Designing a minibinder for a mussel C1q domain protein

The target is a C1q domain-containing protein from the mussel Mytilus. The site spans several strands and neighboring loops, with a mix of charged, polar and nonpolar side chains.

Target sequence, possibly one domain of the protein: MVSTTLVLLLLCANLGKALASCNPDLERRPTFFASLKTSQTLSNVRDIVKFDEVKINIGRGYDSMTGIFTSPRNGIYIFSCTIMVNGGGGVQFQLNKNDQLYTNGYAANSNYGAQTVNSLVELRTGDKVYIKHSAGTSQNVYGHYFSTFSGYLLSK

Starting minibinder, 65 residues: EPEYKLRPETLLVSARLLADNLDPGTPIARLAREILRTGDTSPARVAEFNRVYDEYMDEQARRQQ

Computed backbone of the complex, before any changes:
Amino acid sequence: MVSTTLVLLLLCANLGKALASCNPDLERRPTFFASLKTSQTLSNVRDIVKFDEVKINIGRGYDSMTGIFTSPRNGIYIFSCTIMVNGGGGVQFQLNKNDQLYTNGYAANSNYGAQTVNSLVELRTGDKVYIKHSAGTSQNVYGHYFSTFSGYLLSK
Amino acid sequence: EPEYKLRPETLLVSARLLADNLDPGTPIARLAREILRTGDTSPARVAEFNRVYDEYMDEQARRQQ
């Protein structure tokens, strides 16, 4: 004999699972990809590269106005950053986790020269990841969609 | 299922980054500067910061549609 209460509880549980599958953000991993459309001059060590062309921003962690990714979930993330220079000098940069240097990069002066850095970073909700200038002199990041910043949640 | 984007230990770092990189008139930048001035990392302040930040991000998403 199956009680009405047990049947209702089973139906509610199944309805909850169905509603979760109908909301794509419940199953999608935080992921972003942004590129630099407009070349950017970095003038001092506090400057952040603001990749202004957002192609993917699942979880809404990346803010193009600041260039900062804010982790929406705990886990291990993979980040990739490519900085291109084009004949106007090199660019010294670093990937930061919050206030701390995590990985250095240097795009040496050349025509269409690039440096890519990749980092696996363990983050908790609210942690910030961004590409910071690491020199006190003016240096130019080449835009035109060559310089990029991306990341996604690899594992929880 | 609200996701808090910040914890107390990262609030001051986040406030510094937003205050330095956003237009001073932006509500989240004003709140960030007040947090930096007071050093207040209480749970209520964290919740307020996350709410104002979510509103800012929602506004940015609407402007890009």
């Amino acid at each position: 004999m199956v009680s009405t209460t047990l049947v209702l509880l089973l139906l509610c549980a199944n309805l909850g699972k169905a509603l979760a599958s109908c909301n794509p953000d419940l199953e999608r991993r935080p992921t972003f990809f942004a590129s630099l459309k407009t070349s950017q001059t970095l003038s001092n060590v506090r400057d952040i590269v603001k990749f202004d062309e957002v192609k993917i921003n699942i979880g809404r962690g990346y803010d193009s106005m600041t260039g900062i990714f804010t982790s929406p979930r705990n886990g291990i993330y993979i980040f990739s950053c490519t900085i291109m220079v084009n004949g106007g000098g090199g660019v010294q940069f670093q990937l930061n986790k919050n206030d701390q240097l995590y990985t250095n990069g240097y795009a040496a002066n050349s025509n269409y020269g690039a440096q890519t850095v990749n980092s696996l970073v363990e983050l908790r909700t609210g942690d910030k990841v961004y590409i910071k200038h690491s020199a006190g002199t003016s240096q130019n990041v080449y835009g035109h969609y060559f310089s990029t910043f991306s990341g996604y949640l690899l594992s929880k | 299922e609200p996701e808090y984007k910040l914890r107390p230990e990262t609030l001051l770092v986040s406030a510094r980054l937003l205050a330095d990189n956003l237009d001073p008139g932006t509500p989240i930048a004003r709140l960030a500067r007040e947090i930096l001035r007071t050093g207040d990392t209480s749970p209520a302040r964290v919740a307020e910061f996350n709410r104002v930040y979510d509103e800012y991000m929602d506004e940015q998403a609407r402007r890009q549609q």

All structures and binding effects here are computed, not measured, and may be mistaken. Each mutant makes one substitution in the reference, the best binder so far, which is initially the starting design.

Binder Tyr4, in the N-terminal loop, grazes target Thr125. Is binding lost with tyrosine 4 to phenylalanine?

Result: No, predicted binding is preserved. Phe4 rests against target Thr70, and the hydroxyl seems dispensable here. The reference stays.

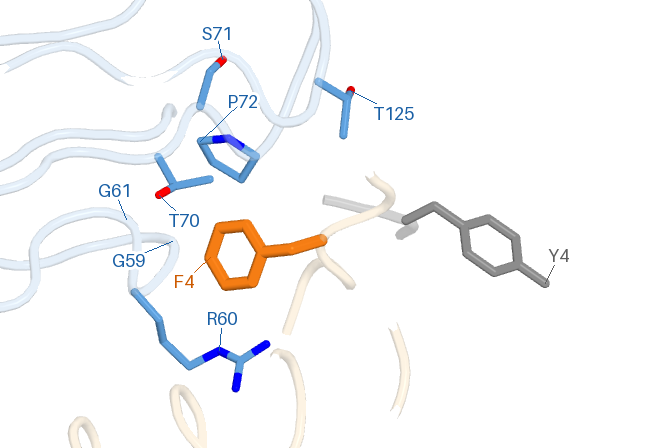
Tyrosine 4 to phenylalanine near target Thr70 and Thr125, with the old side chain gray, the new one orange and target residues blue. Each close-up shows one of several predicted models, with close polar atoms joined by dashes; the description keeps to bonds found in a majority of the models.

Binder Met57, in helix 3, lies against target Asp63. True or false: changing methionine 57 to lysine would outperform the reference.

Result: False, it is predicted to underperform. Lys57 forms no salt bridge with Asp63 and only brushes target Arg60, a like charge. Lost packing probably contributes.

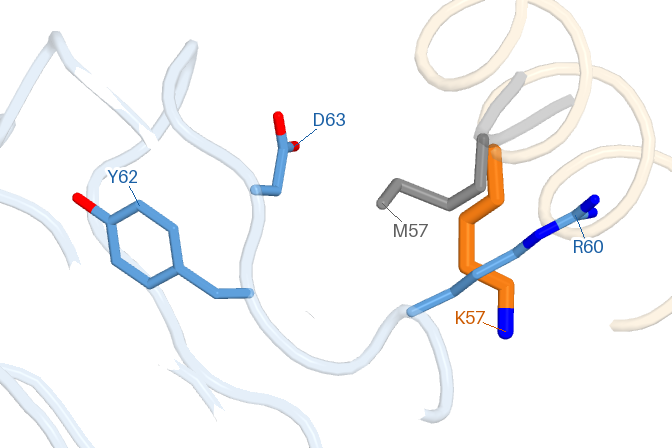
Methionine 57 to lysine, with target Arg60, Tyr62 and Asp63.

Binder Glu9, in helix 1, makes a salt bridge with target Arg124. What's the binding verdict on glutamate 9 to aspartate?

Result: Indifferent, with no real change predicted. The shorter Asp9 has no lasting target contact, and binder Leu17 leaves target Ile68. Neither contact appears essential, and the reference stays.

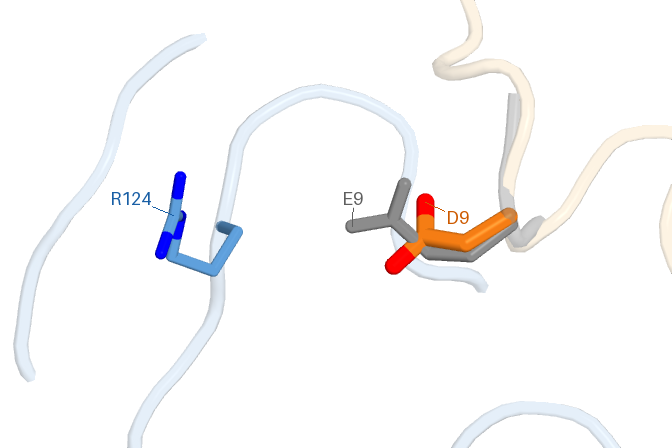
Glutamate 9 to aspartate, with target Arg124.

Binder Leu22, in the loop after helix 1, sits against target Thr66. Is binding lost with leucine 22 to tyrosine?

Result: Yes, predicted binding declines. The mutant has no reliable placement on the target, so its contacts are unknown. The ring may be too bulky for this spot.

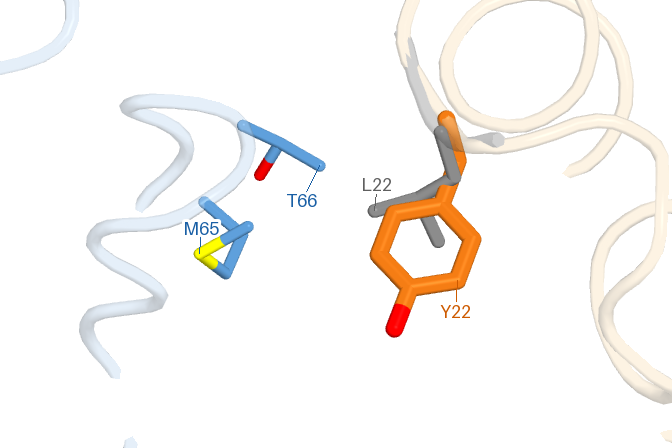
Leucine 22 to tyrosine, with target Met65 and Thr66.

Binder Leu6, in the N-terminal loop, contacts target Gly126. True or false: changing leucine 6 to valine would outperform the reference.

Result: True, it is predicted to outperform it by a wide margin and becomes the reference. Val6 still contacts Gly126. Binder Tyr4 now packs against target Arg60 and hydrogen bonds to the backbone of Gly59 and Arg60, while binder Leu17 loses target Ile68. Glycine has no side chain, so a shorter partner may let the loop settle closer.

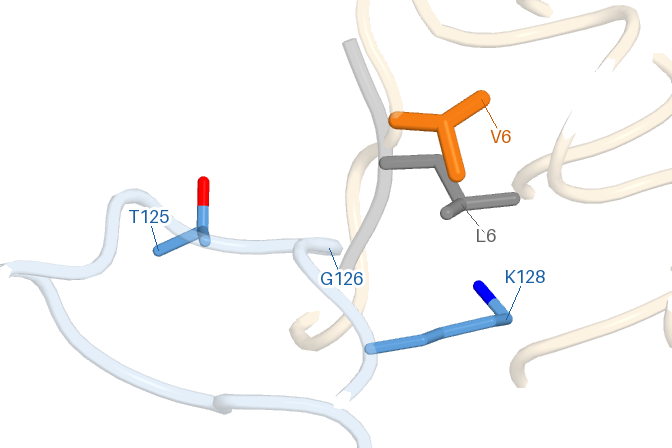
Leucine 6 to valine, with target Thr125, Gly126 and Lys128.

With Val6 in place, binder Met57 lies against both Gly61 and Asp63 of the target. What's the binding verdict on methionine 57 to lysine now?

Result: Unfavorable, with weaker binding predicted. Lys57 again only skims Arg60. Binder Tyr4, Val6 and Ser14 also lose contacts with target Thr70, Gly126 and Lys128, respectively, suggesting that methionine helps seat the whole binder.

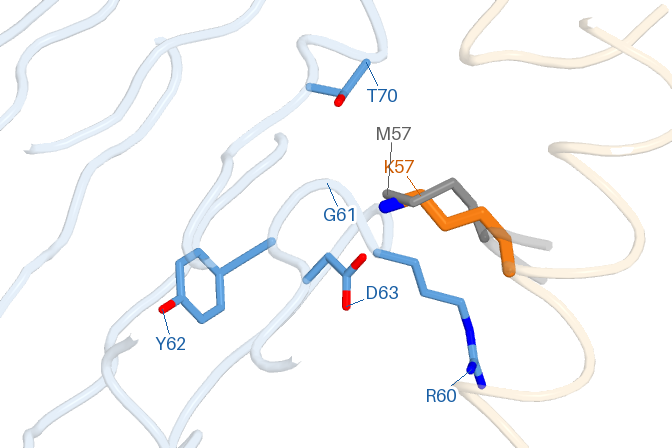
Methionine 57 to lysine in the Val6 design, with target Arg60, Gly61 and Asp63.

Binder Leu17, in helix 1, nestles against target Lys128 and Tyr130. Is binding lost with leucine 17 to valine?

Result: Yes, predicted binding falls sharply, and no dependable bound arrangement emerges. Valine may be too short to reach the lysine's carbon chain and the tyrosine ring, and it suits helices less well.

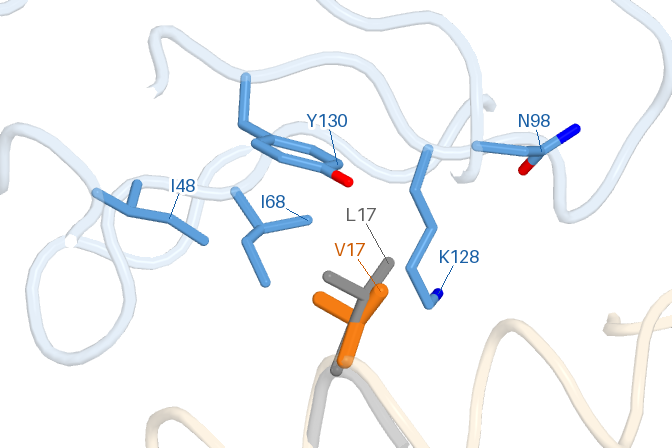
Leucine 17 to valine, with target Ile68, Lys128 and Tyr130.

Binder Ser14, in helix 1, touches target Lys128 and hydrogen bonds to it. True or false: changing serine 14 to tyrosine would outperform the reference.

Result: False, it is predicted to underperform badly, and its position on the target is uncertain. Tyrosine keeps a hydroxyl but carries it on a large ring that probably does not fit.

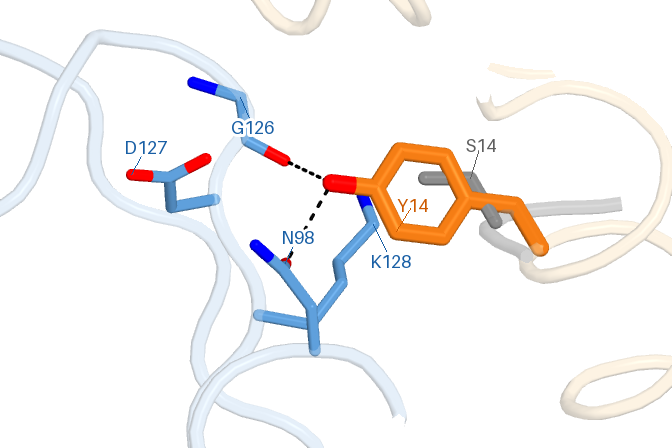
Serine 14 to tyrosine, with target Asn98, Asp127 and Lys128.

Binder Arg7, in the N-terminal loop, makes a salt bridge with target Asp127 and a hydrogen bond to the Thr125 backbone. It also lies against target Arg124, despite their like charges. What's the binding verdict on arginine 7 to glutamate?

Result: Unfavorable, with weaker binding expected. Glu7 keeps only the packing against Arg124. Losing the salt bridge and hydrogen bond likely outweighs any relief from repulsion.

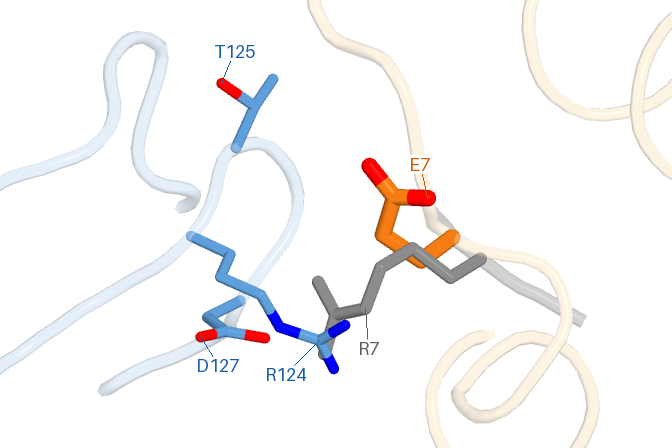
Arginine 7 to glutamate, with target Arg124, Thr125 and Asp127.

The reference retains Ser14 and its hydrogen bond to target Lys128. Is binding lost with serine 14 to asparagine?

Result: Yes, predicted binding drops steeply, with no trustworthy pose. Asparagine can hydrogen bond too, but like tyrosine it is larger than serine, which suggests that space is tight.

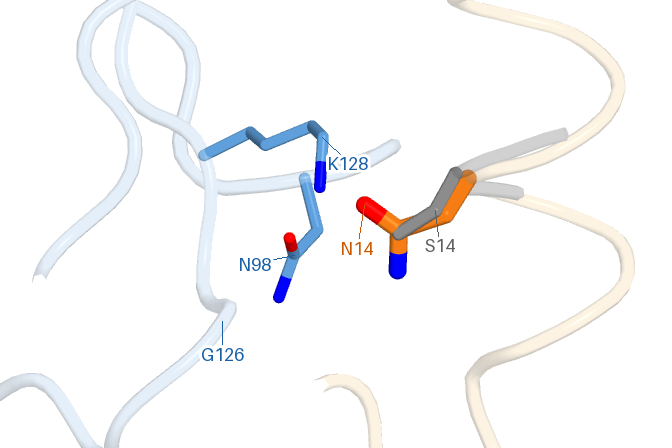
Serine 14 to asparagine, overlaid on the reference pose, with target Asn98, Gly126 and Lys128.

Binder Val13, in helix 1, rests on target Asn98 and Asp99. True or false: changing valine 13 to proline would outperform the reference.

Result: False, it is expected to underperform. Pro13 keeps Asp99 but loses Asn98. Proline also lacks the backbone NH used in helical hydrogen bonds and may distort the helix.

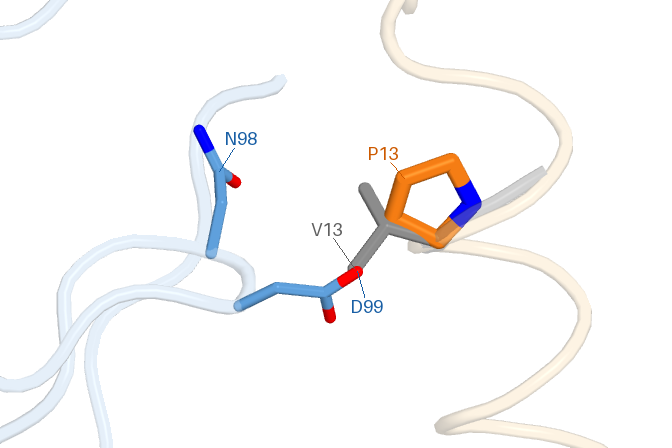
Valine 13 to proline, with target Asn98 and Asp99.

Binder Gln60, in helix 3, makes only glancing contact with target Asp63 and Met65. What's the binding verdict on glutamine 60 to isoleucine?

Result: Unfavorable, with much weaker binding predicted and no convincing placement. Such faint contacts do not explain so large an effect, though a branched nonpolar group may sit poorly beside Asp63.

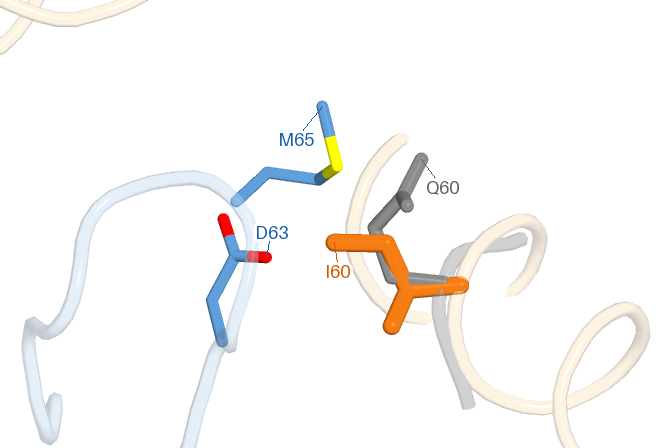
Glutamine 60 to isoleucine, overlaid on the reference pose, with target Asp63 and Met65.

Binder Tyr56, in helix 3, both packs against target Asp63 and hydrogen bonds to it. Is binding lost with tyrosine 56 to histidine?

Result: Yes, predicted binding declines greatly. His56 keeps a hydrogen bond to Asp63 but not the packing. Binder Asn21 and Leu22 pick up target Ile48 and Met65, while binder Val6 loses target Gly126, and binder Ser14 and Tyr53 lose contacts with target Lys128. The smaller ring seems to shift the binder, and the hydrogen bond alone appears insufficient.

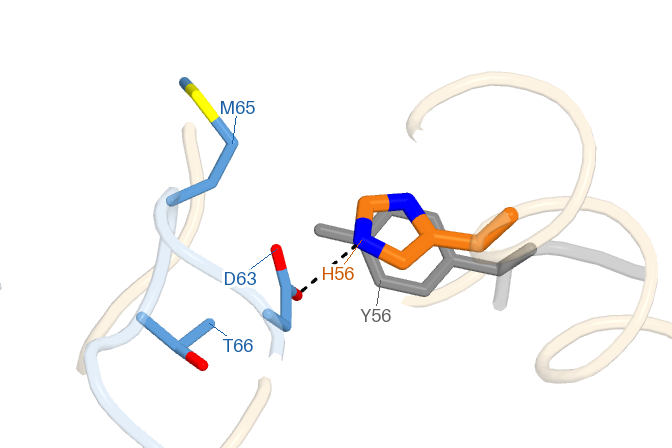
Tyrosine 56 to histidine, with target Asp63, Met65 and Thr66.

In the Val6 reference, binder Tyr4 hydrogen bonds to the backbone of target Gly59 and Arg60 and packs against Arg60, Thr70 and Pro72. True or false: changing tyrosine 4 to phenylalanine would now outperform the reference.

Result: True, it is predicted to outperform it and becomes the reference. Phe4 gives up the hydrogen bonds, keeps the packing and adds target Gly61. Without the hydroxyl, the ring may fit more snugly. The same substitution tied alongside Leu6, so its predicted value depends on its neighbor.

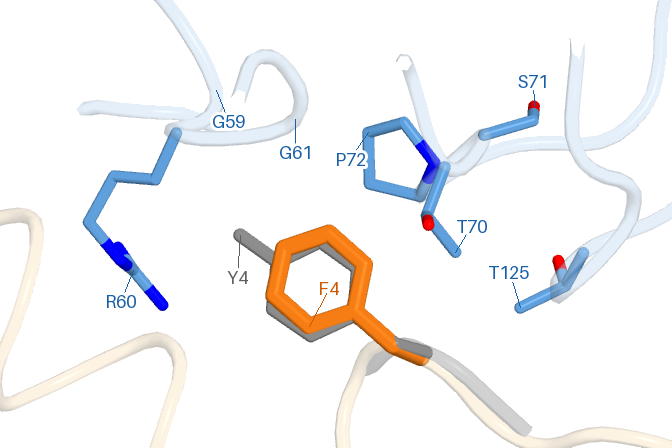
Tyrosine 4 to phenylalanine in the Val6 design, with target Gly59, Arg60, Gly61, Thr70 and Pro72.

The reference now carries Phe4 and Val6, and its Val13 still rests on target Asn98 and Asp99. What's the binding verdict on valine 13 to glutamine?

Result: Unfavorable, with far weaker binding predicted and the pose left in doubt. Although both target residues are polar, valine's compact shape may matter more than a chance to hydrogen bond.

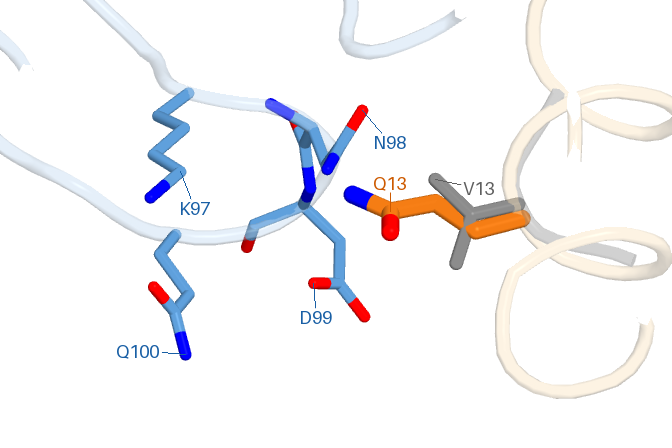
Valine 13 to glutamine, overlaid on the reference pose, with target Asn98 and Asp99.

Binder Glu9 now only grazes target Arg124. Is binding lost with glutamate 9 to leucine?

Result: Yes, predicted binding falls a long way, and the bound arrangement is unclear. A lost contact hardly explains this, since aspartate tied earlier without one. A negative charge near Arg124, or simply a polar surface, may be what counts.

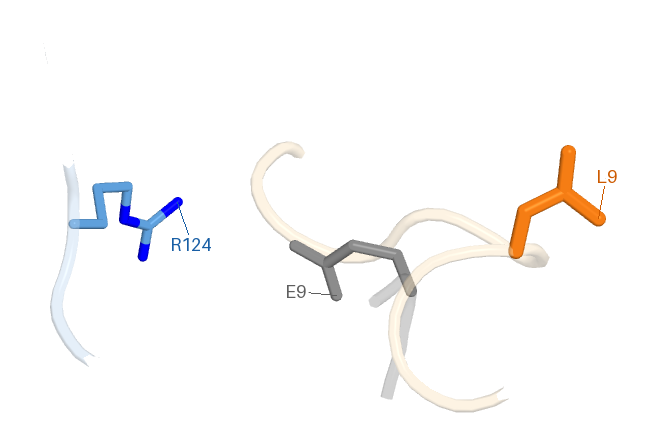
Glutamate 9 to leucine, overlaid on the reference pose, with target Arg124.

Binder Tyr56 still lies against target Asp63 and hydrogen bonds to it. True or false: changing tyrosine 56 to glutamate would outperform the reference.

Result: False, it is predicted to underperform severely, with no credible pose. Glutamate would put a negative charge beside Asp63 and, like histidine, probably cannot replace tyrosine's packing.

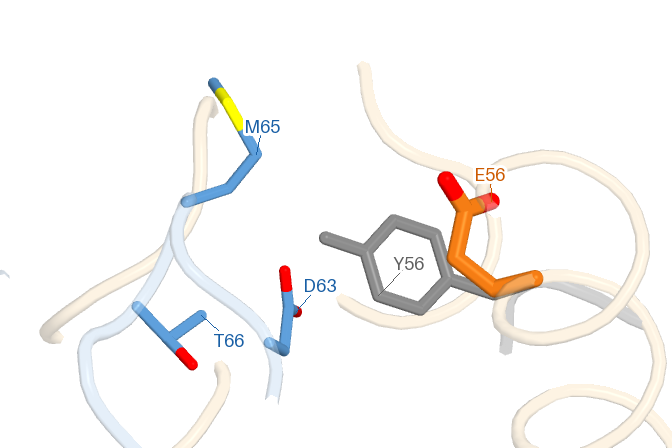
Tyrosine 56 to glutamate, overlaid on the reference pose, with target Asp63, Met65 and Thr66.

The best design overall carries leucine 6 to valine and tyrosine 4 to phenylalanine. It is predicted to bind far better than the start, and its interface is modelled with confidence.

Final sequence: EPEFKVRPETLLVSARLLADNLDPGTPIARLAREILRTGDTSPARVAEFNRVYDEYMDEQARRQQ

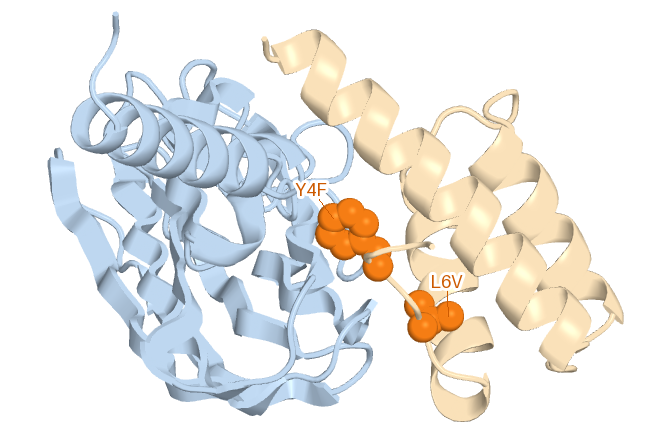
The final complex, with the target pale blue, the binder pale orange and the side chains that differ from the start as orange spheres.

In the binder's N-terminal loop, the predictions favor a compact valine at 6 against target Gly126, paired with phenylalanine at 4 over target Arg60, Gly61, Thr70 and Pro72. Arginine at 7 engages target Asp127 and the Thr125 backbone. Along helix 1 they favor an acid at 9, valine at 13, a small serine at 14 beside target Lys128, and leucine at 17 reaching Lys128 and Tyr130, followed by leucine at 22 on target Thr66. In helix 3 they favor tyrosine at 56, methionine at 57 and glutamine at 60 around target Asp63. The model also shows binder Glu3, Asp20 and Asp58 pairing with target arginines, and binder Tyr53 hydrogen bonding to target Thr70, though these positions are untested.

The predictions argue against added bulk at 14 or 22, shorter side chains at 17 or 56, proline or glutamine at 13, and nonpolar replacements at 9 or 60. They also discourage trading a close fit for a seemingly complementary charge, as with glutamate at 7 or lysine at 57.